Engineer: The target is a MADF domain-containing protein from Acanthoscelides obtectus: MNDELLIQLVEKCPHIYNKTLKEYKDDKMKENNWLSIAEFLDSEPAIVKKRWDNLRDRFVRAYRQYNTVLPSGSGGETQK

The starting design is an 86-residue minibinder: DEEEEEEEEEEVRRYARTIKLAMRASPVSSEAADRRLLRDLDAHLREFRRRRRRGADGREVVESFKSAVQIAYIRYMARVEAAAAQ

This is the structural model for those sequences.
Amino acid sequence: MNDELLIQLVEKCPHIYNKTLKEYKDDKMKENNWLSIAEFLDSEPAIVKKRWDNLRDRFVRAYRQYNTVLPSGSGGETQK
Amino acid sequence: DEEEEEEEEEEVRRYARTIKLAMRASPVSSEAADRRLLRDLDAHLREFRRRRRRGADGREVVESFKSAVQIAYIRYMARVEAAAAQ
Repeated sequence: MNDELLIQLVEKCPHIYNKTLKEYKDDKMKENNWLSIAEFLDSEPAIVKKRWDNLRDRFVRAYRQYNTVLPSGSGGETQK
Repeated sequence: DEEEEEEEEEEVRRYARTIKLAMRASPVSSEAADRRLLRDLDAHLREFRRRRRRGADGREVVESFKSAVQIAYIRYMARVEAAAAQ
């Protein structure tokens, strides 16, 4: 399954990722979108949802890792 | 209100800075993917500023910016991974 194509399909369904939309909290609408995405990719909703969750987790980990990067000394042990 | 706009501007700039740091630290890279991510970040920042100048709700525009940047970075990672798999 092509991750870039999955991302393009998710981008067409902004309520999956855009918190400012009221539909972001609509689980039925999101479920229907995942069905459509899975059908387009000749896959299953659970499989495409899991791949998207994995991609988003990679973003979250990267963001968290570098959001706490302060001026040098991030690996700093107290030295003299 | 100018204080709120400055806080919002700092928040989005920090968000973008964090993503640029993640890009630069990536052990796998693609010059084309890097350039595209940087262009996307600049475009989203310009769109954020435009919407804010036009009176859009500050919290809404900040969250929309973050959502757009999340998608841009996820796409960047997929492109870098695809280039490495050739």

How does it sit?

Analyst: Binder helix 1 lies against target F59, Y63, Y66 and N67. Helix 3 runs from target T20 and Y17, across hydrophobic I7, W52, L55 and F59, to salt bridges with E4, E11 and R58. Every structure and binding outcome here is computed, not measured.

Engineer: What about A16L, T18V, S67L and I74M? A16 has no steady contact, T18 touches target Y63, Y66 and N67, S67 touches Y17, and I74 meets I7, W52, L55 and F59.

Analyst: The candidate is predicted to improve binding and becomes the parent sequence. L16 stays uninvolved, V18 keeps the same partners, L67 adds target N18, and M74 trades I7 for R56. More nonpolar packing may help, though no mutation is isolated.

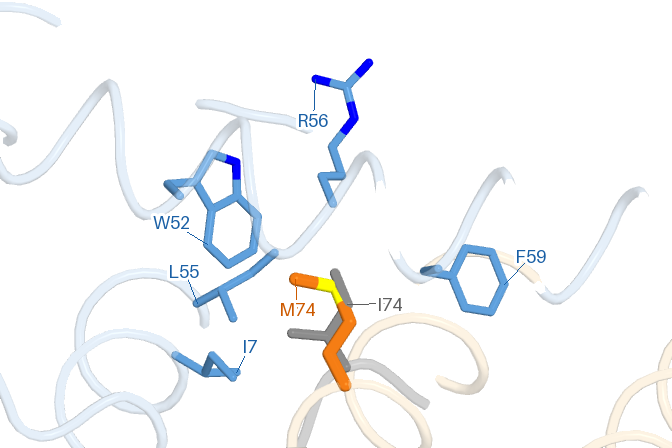
I74M beside target I7, W52, L55, R56 and F59, with the old side chain gray, the new orange and target residues blue. Dashes in these pictures mark polar contacts in a single prediction; the text goes by what most predictions agree on, which may be fewer bonds.

Engineer: And E63S with A78H? E63 rests on target T20, and A78 on D3 and E4.

Analyst: It underperforms badly in silico, with no reliable placement. Serine may be too short or histidine too bulky, but there are no contacts to check.

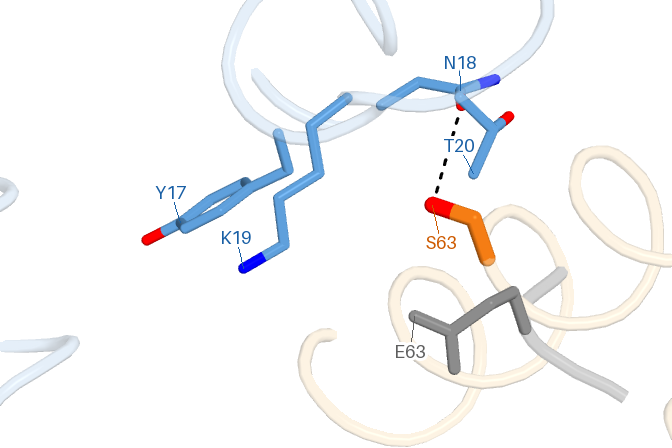
E63S near target Y17, N18, K19 and T20.

Engineer: Take V18L and L67F. V18 sits against target Y63, Y66 and N67, and L67 against Y17 and N18.

Analyst: This pair is far inferior by the score. L18 adds target L70, while F67 loses N18 and binder I71 leaves Y17. The larger side chains may disturb a close fit.

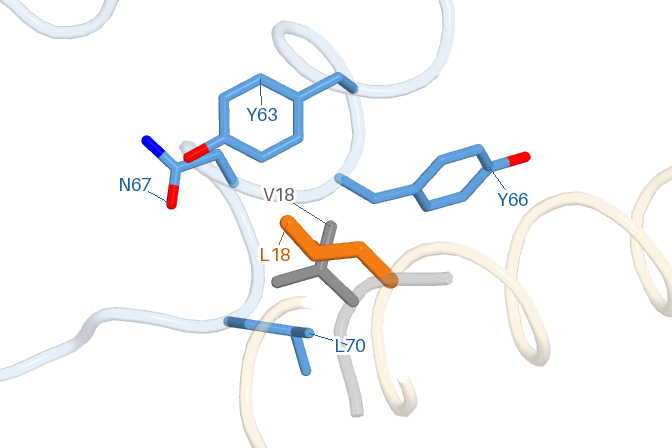
V18L with target Y63, Y66, N67 and L70.

Engineer: How about E60V and S64T? E60 has no lasting contact in the parent sequence, and S64 grazes target N18.

Analyst: The candidate outperforms in silico, so both mutations carry forward. V60 packs against target T20, and T64 hydrogen-bonds to N18. Together these small branched residues plausibly secure that loop.

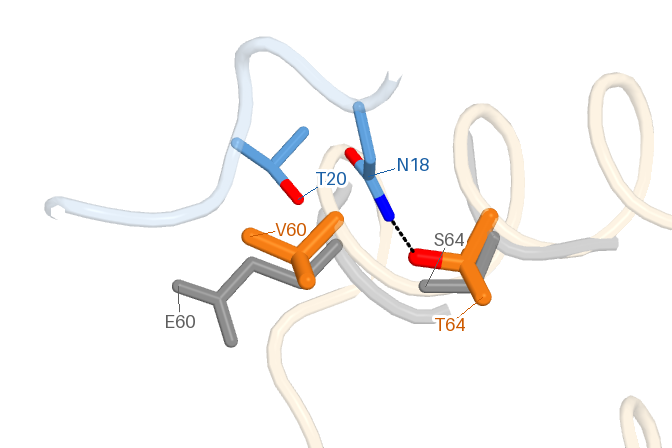
S64T and E60V beside target N18 and T20.

Engineer: What of R14H and Q70E? R14 hydrogen-bonds to target N67 and the backbones of N67 and P71, and touches L70. Q70 lies on F59.

Analyst: They are predicted to impair binding. H14 keeps just a hydrogen bond to target N67. E70 gains a salt bridge with R56, but binder M74 and M77 leave F59. Histidine probably lacks the reach for arginine's backbone bonds.

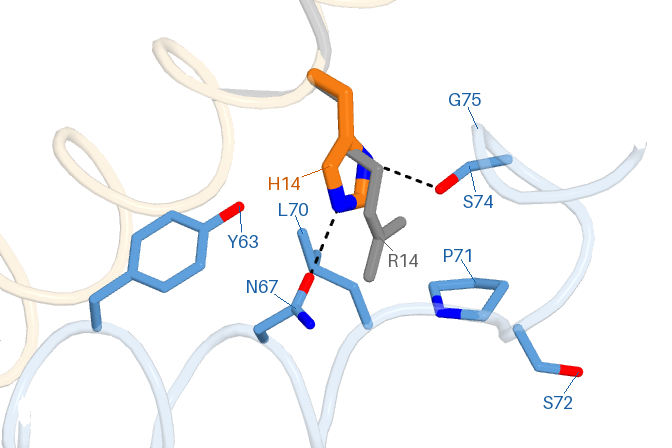
R14H near target Y63, N67, L70 and P71.

Engineer: Consider I19H and L21K, where I19 touches target F59 and L21 touches Y66.

Analyst: The score rates this much inferior. H19 contacts target F59 and Y63, K21 finds no stable partner, and binder R14 loses N67 and L70. These aromatic surfaces may prefer less polar neighbors.

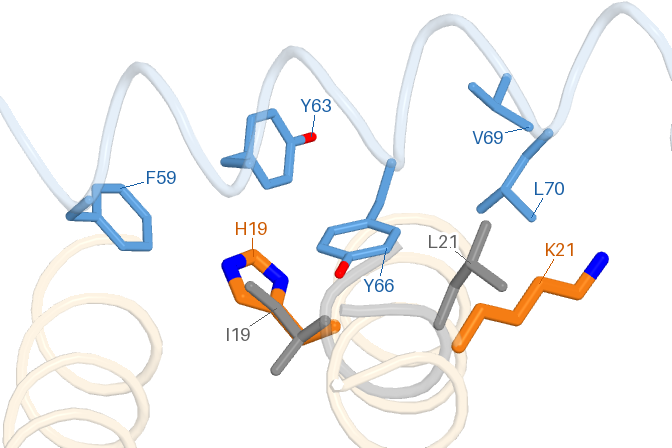
I19H and L21K with target F59, Y63, Y66, V69 and L70.

Engineer: Now R14L, I19P, L21T and R79F. R14 bonds to target N67 and P71, I19 and L21 cover F59 and Y66, and R79 pairs with E4.

Analyst: A large impairment of binding is predicted. L14 touches target Y63 and N67 without hydrogen bonds, P19 loses F59, and T21 keeps Y66. F79 contacts E4 and makes a backbone hydrogen bond, but no salt bridge. Proline may also distort helix 1.

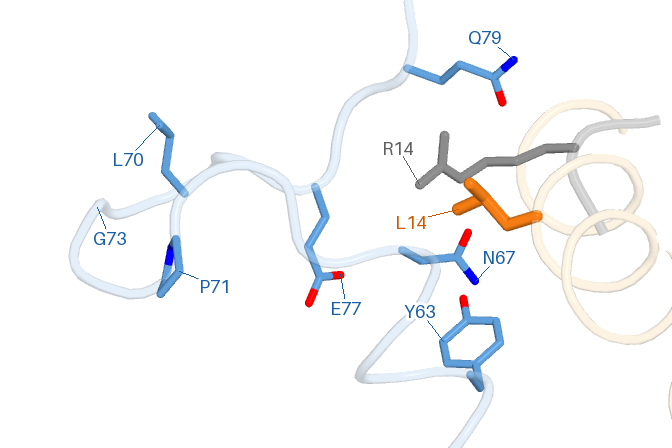
R14L near target Y63, N67, L70 and P71.

Engineer: What happens with R17M, V18I, A22F and Q70N? R17 brushes target L70, V18 meets Y63, Y66 and N67, A22 meets Y66, and Q70 meets F59.

Analyst: The candidate falls far behind in silico and has no dependable pose. Phenylalanine could crowd target Y66, though that is conjecture.

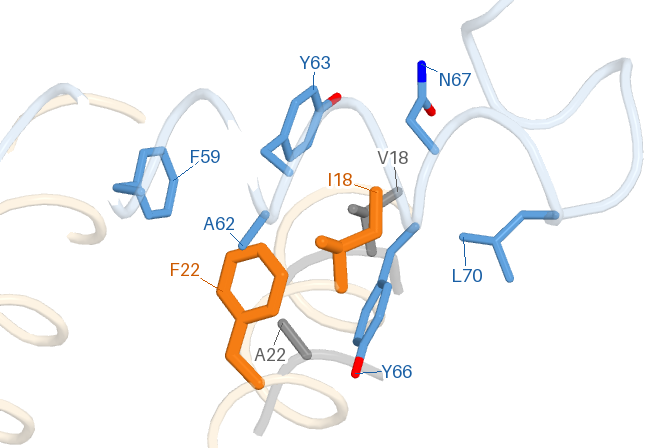
V18I and A22F among target F59, Y63, Y66 and N67.

Engineer: And R14S with M74D? R14 holds target N67 and P71, while M74 contacts I7, W52, L55, R56 and F59.

Analyst: It is greatly inferior by the score, and its placement is uncertain. Serine lacks arginine's reach, and putting aspartate's charge into a largely hydrophobic pocket is probably costly.

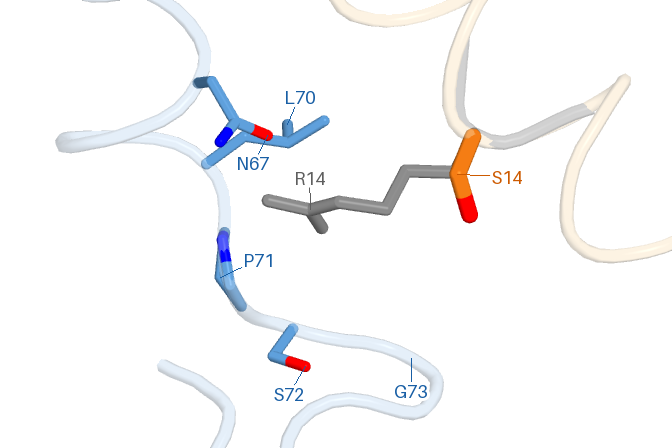
R14S, laid onto the parent sequence's pose, near target N67, L70 and P71.

Engineer: Take R17V, V60T, L67A and R79W. R17 skims target L70, V60 touches T20, L67 spans Y17 and N18, and R79 pairs with E4.

Analyst: These underperform in silico. V17 packs against target L70 and T60 keeps T20, but A67 loses N18. W79 touches E4 and makes a backbone hydrogen bond, yet both salt bridges to E4, from binder positions 75 and 79, disappear. Reduced packing and charge pairing may each contribute.

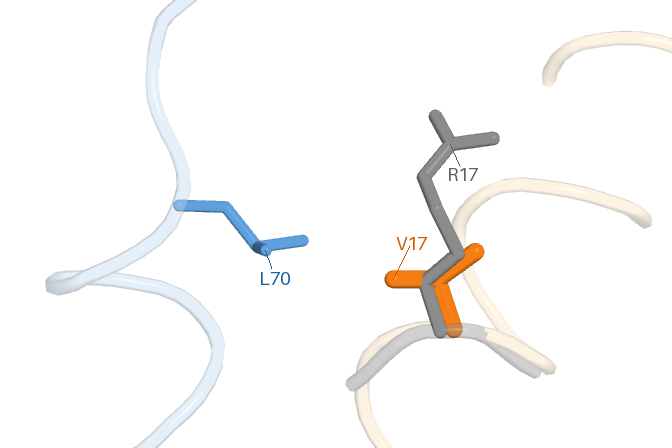
R17V beside target L70.

Engineer: What about E10Y and A78V? E10 has no regular partner, and A78 touches target D3 and E4.

Analyst: The score is about level, and the parent sequence stays. Y10 remains off the interface, and V78 keeps only target D3. Gains and losses elsewhere may cancel.

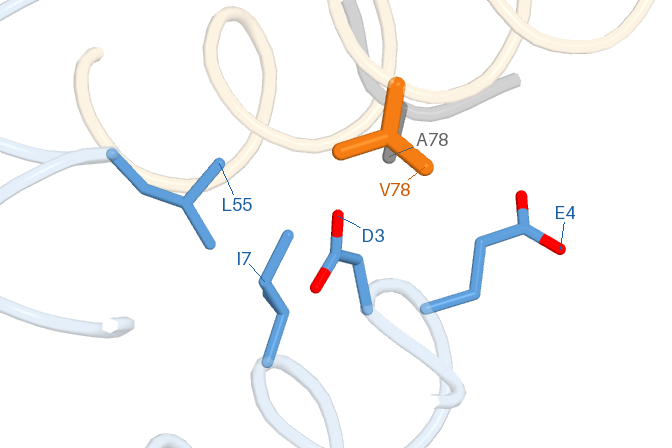
A78V near target D3, E4, I7 and L55.

Engineer: Consider E63K, Q70E, Y73I and R75D. E63 touches target T20, Q70 and Y73 touch F59, and R75 pairs with E4 and E11 while contacting I7 and Q8.

Analyst: They are predicted to impair binding severely, and no trustworthy pose emerges. D75 would face target E4 and E11, so repulsion is one plausible cause.

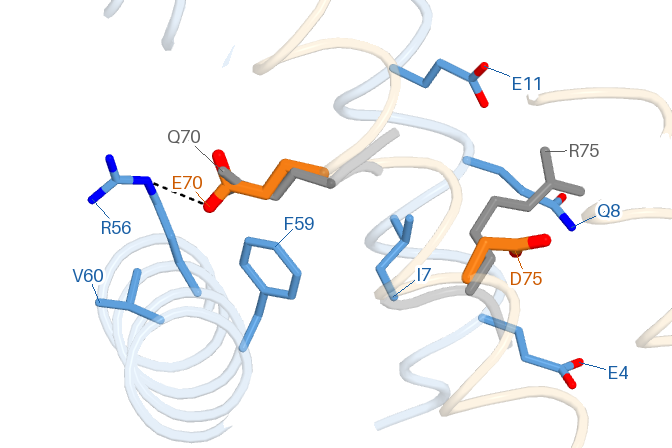
R75D and Q70E with target E4, E11, R56 and F59.

Engineer: How do Y15F, V60A, E63S and Q70E fare? Y15 lies on target Y63, V60 and E63 on T20, and Q70 on F59.

Analyst: Much inferior, by the score. F15 keeps target Y63, but A60 loses T20 and S63 hardly reaches it. E70 pairs with R56, while binder M74 and M77 again leave F59. The shorter residues probably loosen the hold on the loop.

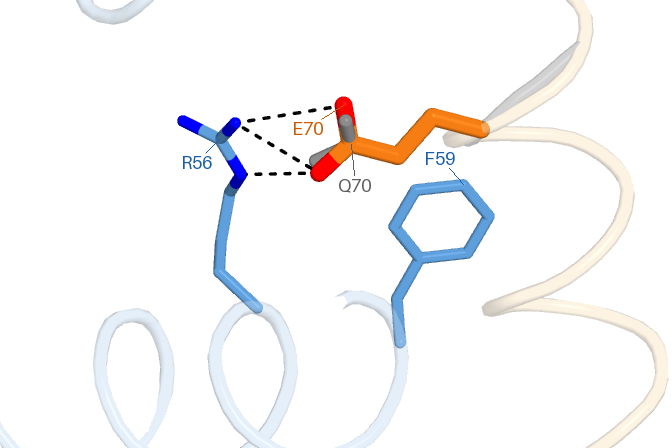
Q70E beside target R56 and F59.

Engineer: And R14K, I19M, L67M and M74W? R14 bonds to target N67 and P71, I19 touches F59, L67 spans Y17 and N18, and M74 occupies the pocket by W52.

Analyst: The candidate underperforms heavily in silico. K14 only grazes target Y63 and N67, M19 keeps F59, and M67 loses N18. W74 retains the pocket contacts and hydrogen-bonds to the L55 backbone. Positive charge alone seems not to reproduce arginine's bonding.

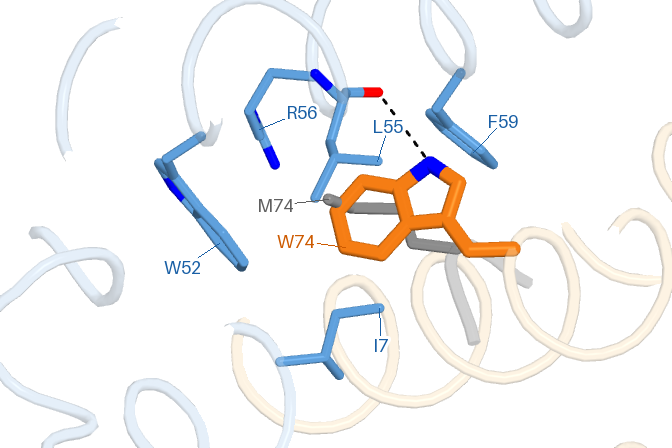
M74W among target I7, W52, L55, R56 and F59.

Engineer: Take Q70E with M74F. Q70 touches target F59, and M74 touches I7, W52, L55, R56 and F59.

Analyst: Binding is predicted to be strongly impaired. E70 pairs with target R56 and F74 keeps methionine's partners, but binder R75, M77 and A78 lose Q8, F59 and D3, respectively. A rigid ring may displace this stretch of helix, though Q70E could share responsibility.

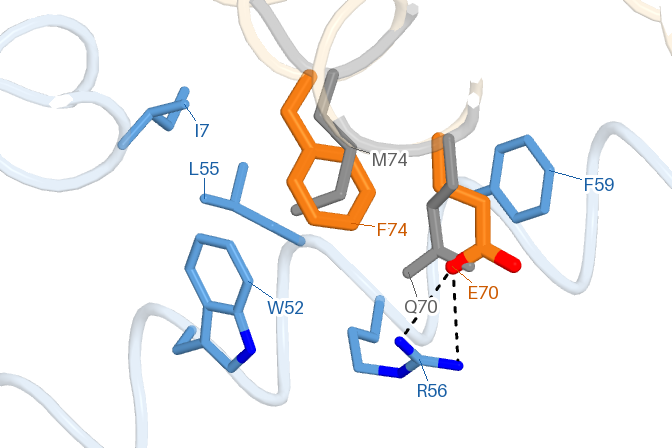
M74F and Q70E with target I7, W52, L55, R56 and F59.

Engineer: What of R14F, Y15L, T64S and E81D? R14 bonds to target N67 and P71, Y15 touches Y63, T64 bonds to N18, and E81 pairs with R58.

Analyst: The score makes it far inferior, with no convincing binding mode. Phenylalanine cannot supply arginine's hydrogen bonds, but the cause remains unresolved.

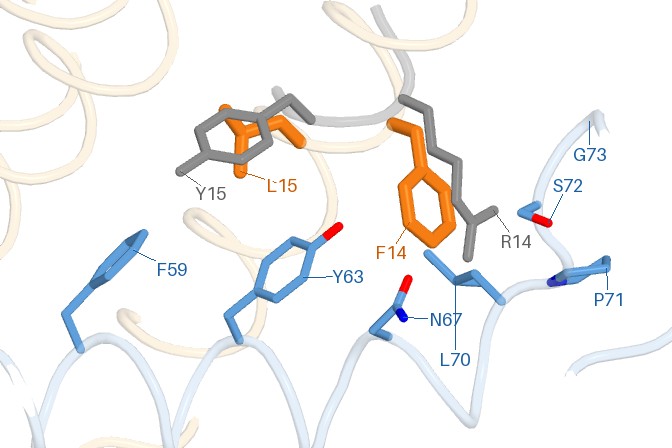
R14F and Y15L near target F59, Y63, N67 and P71.

Engineer: How about A22F and M74W? A22 rests on target Y66, and M74 sits in the pocket by W52.

Analyst: In silico, it underperforms by a wide margin and cannot be placed reliably. Both candidates carrying A22F lack a pose, whereas W74 has one in another combination. That suggests crowding at position 22 without proving it.

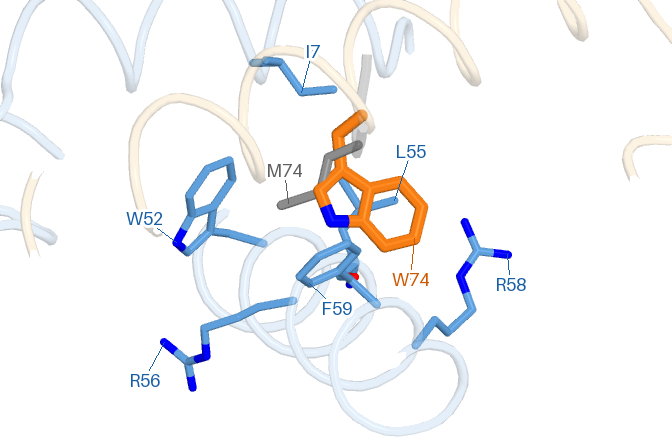
M74W near target I7, W52, L55, R56, R58 and F59.

Engineer: Consider V18I, A25G, A68L and M74L. V18 meets target Y63, Y66 and N67, A25 meets Y66, A68 has no steady contact, and M74 spans the pocket from I7 to F59.

Analyst: These are predicted to impair binding greatly. I18 adds target L70, G25 scarcely touches Y66, and L68 stays uninvolved. L74 loses R56 and F59. Leucine may lack methionine's reach, and glycine may destabilize the helix.

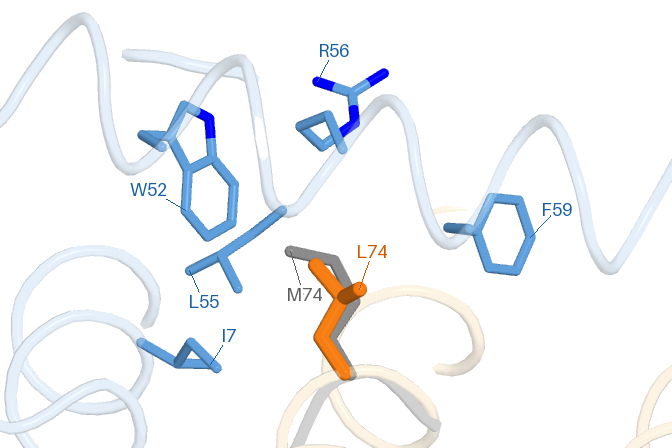
M74L with target I7, W52, L55, R56 and F59.

Engineer: And L21Y with I71L? L21 touches target Y66, and I71 touches E11, Y17 and W52.

Analyst: Predicted binding is essentially unchanged, so neither is kept. Y21 adds target V69 and L71 keeps the same partners, while binder R14 and R75 shed some contacts. Both positions seem to tolerate these hydrophobic replacements.

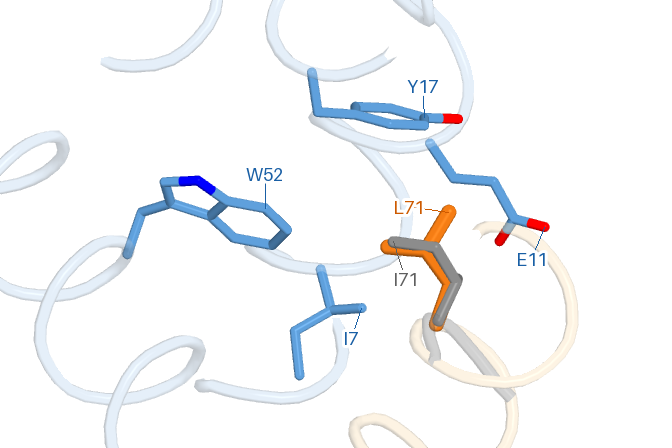
I71L beside target I7, E11, Y17 and W52.

Engineer: Which design comes out best?

Analyst: The one carrying A16L, T18V, E60V, S64T, S67L and I74M. It is far superior to the start by the score, with a confidently predicted interface: DEEEEEEEEEEVRRYLRVIKLAMRASPVSSEAADRRLLRDLDAHLREFRRRRRRGADGRVVVETFKLAVQIAYMRYMARVEAAAAQ

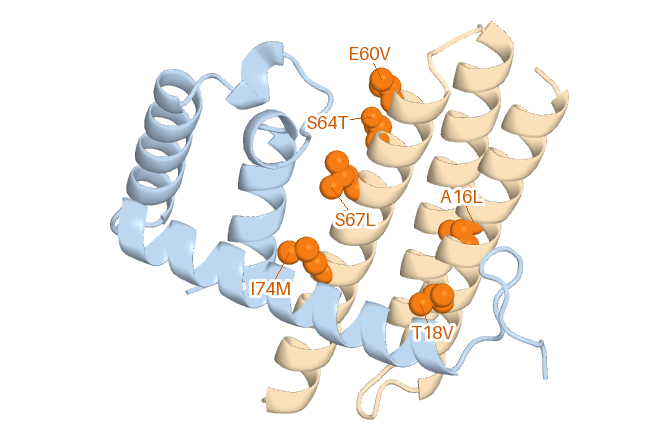
The whole final complex, with the target pale blue, the binder pale orange and side chains that differ from the start as orange spheres.

Engineer: What does this target want from a binder?

Analyst: Mutations come in groups, so individual preferences are inferences. On binder helix 1, the predictions favor R14 for hydrogen bonds to target N67 and P71. Against target F59, Y63 and Y66, they favor aromatic Y15, compact V18, hydrophobic residues at 19 and 21, and small alanines at 22 and 25.

On helix 3, they favor flexible M74 in the pocket around target W52 and L55, aliphatic 71 beside it, and Q70, Y73 and M77 on F59. Binder V60, E63, T64 and L67 cover target Y17 through T20 with packing and a hydrogen bond. Binder R75 and R79 complement target E4 and E11, and binder E81 pairs with target R58.

The predictions argue against replacing R14, enlarging 18 or 22, shortening 60, 63 or 67, placing aromatics at 74, or putting acids at 74 or 75. Every candidate with Q70E also trails, even where it forms a salt bridge, so an added contact alone is no reason to expect tighter binding.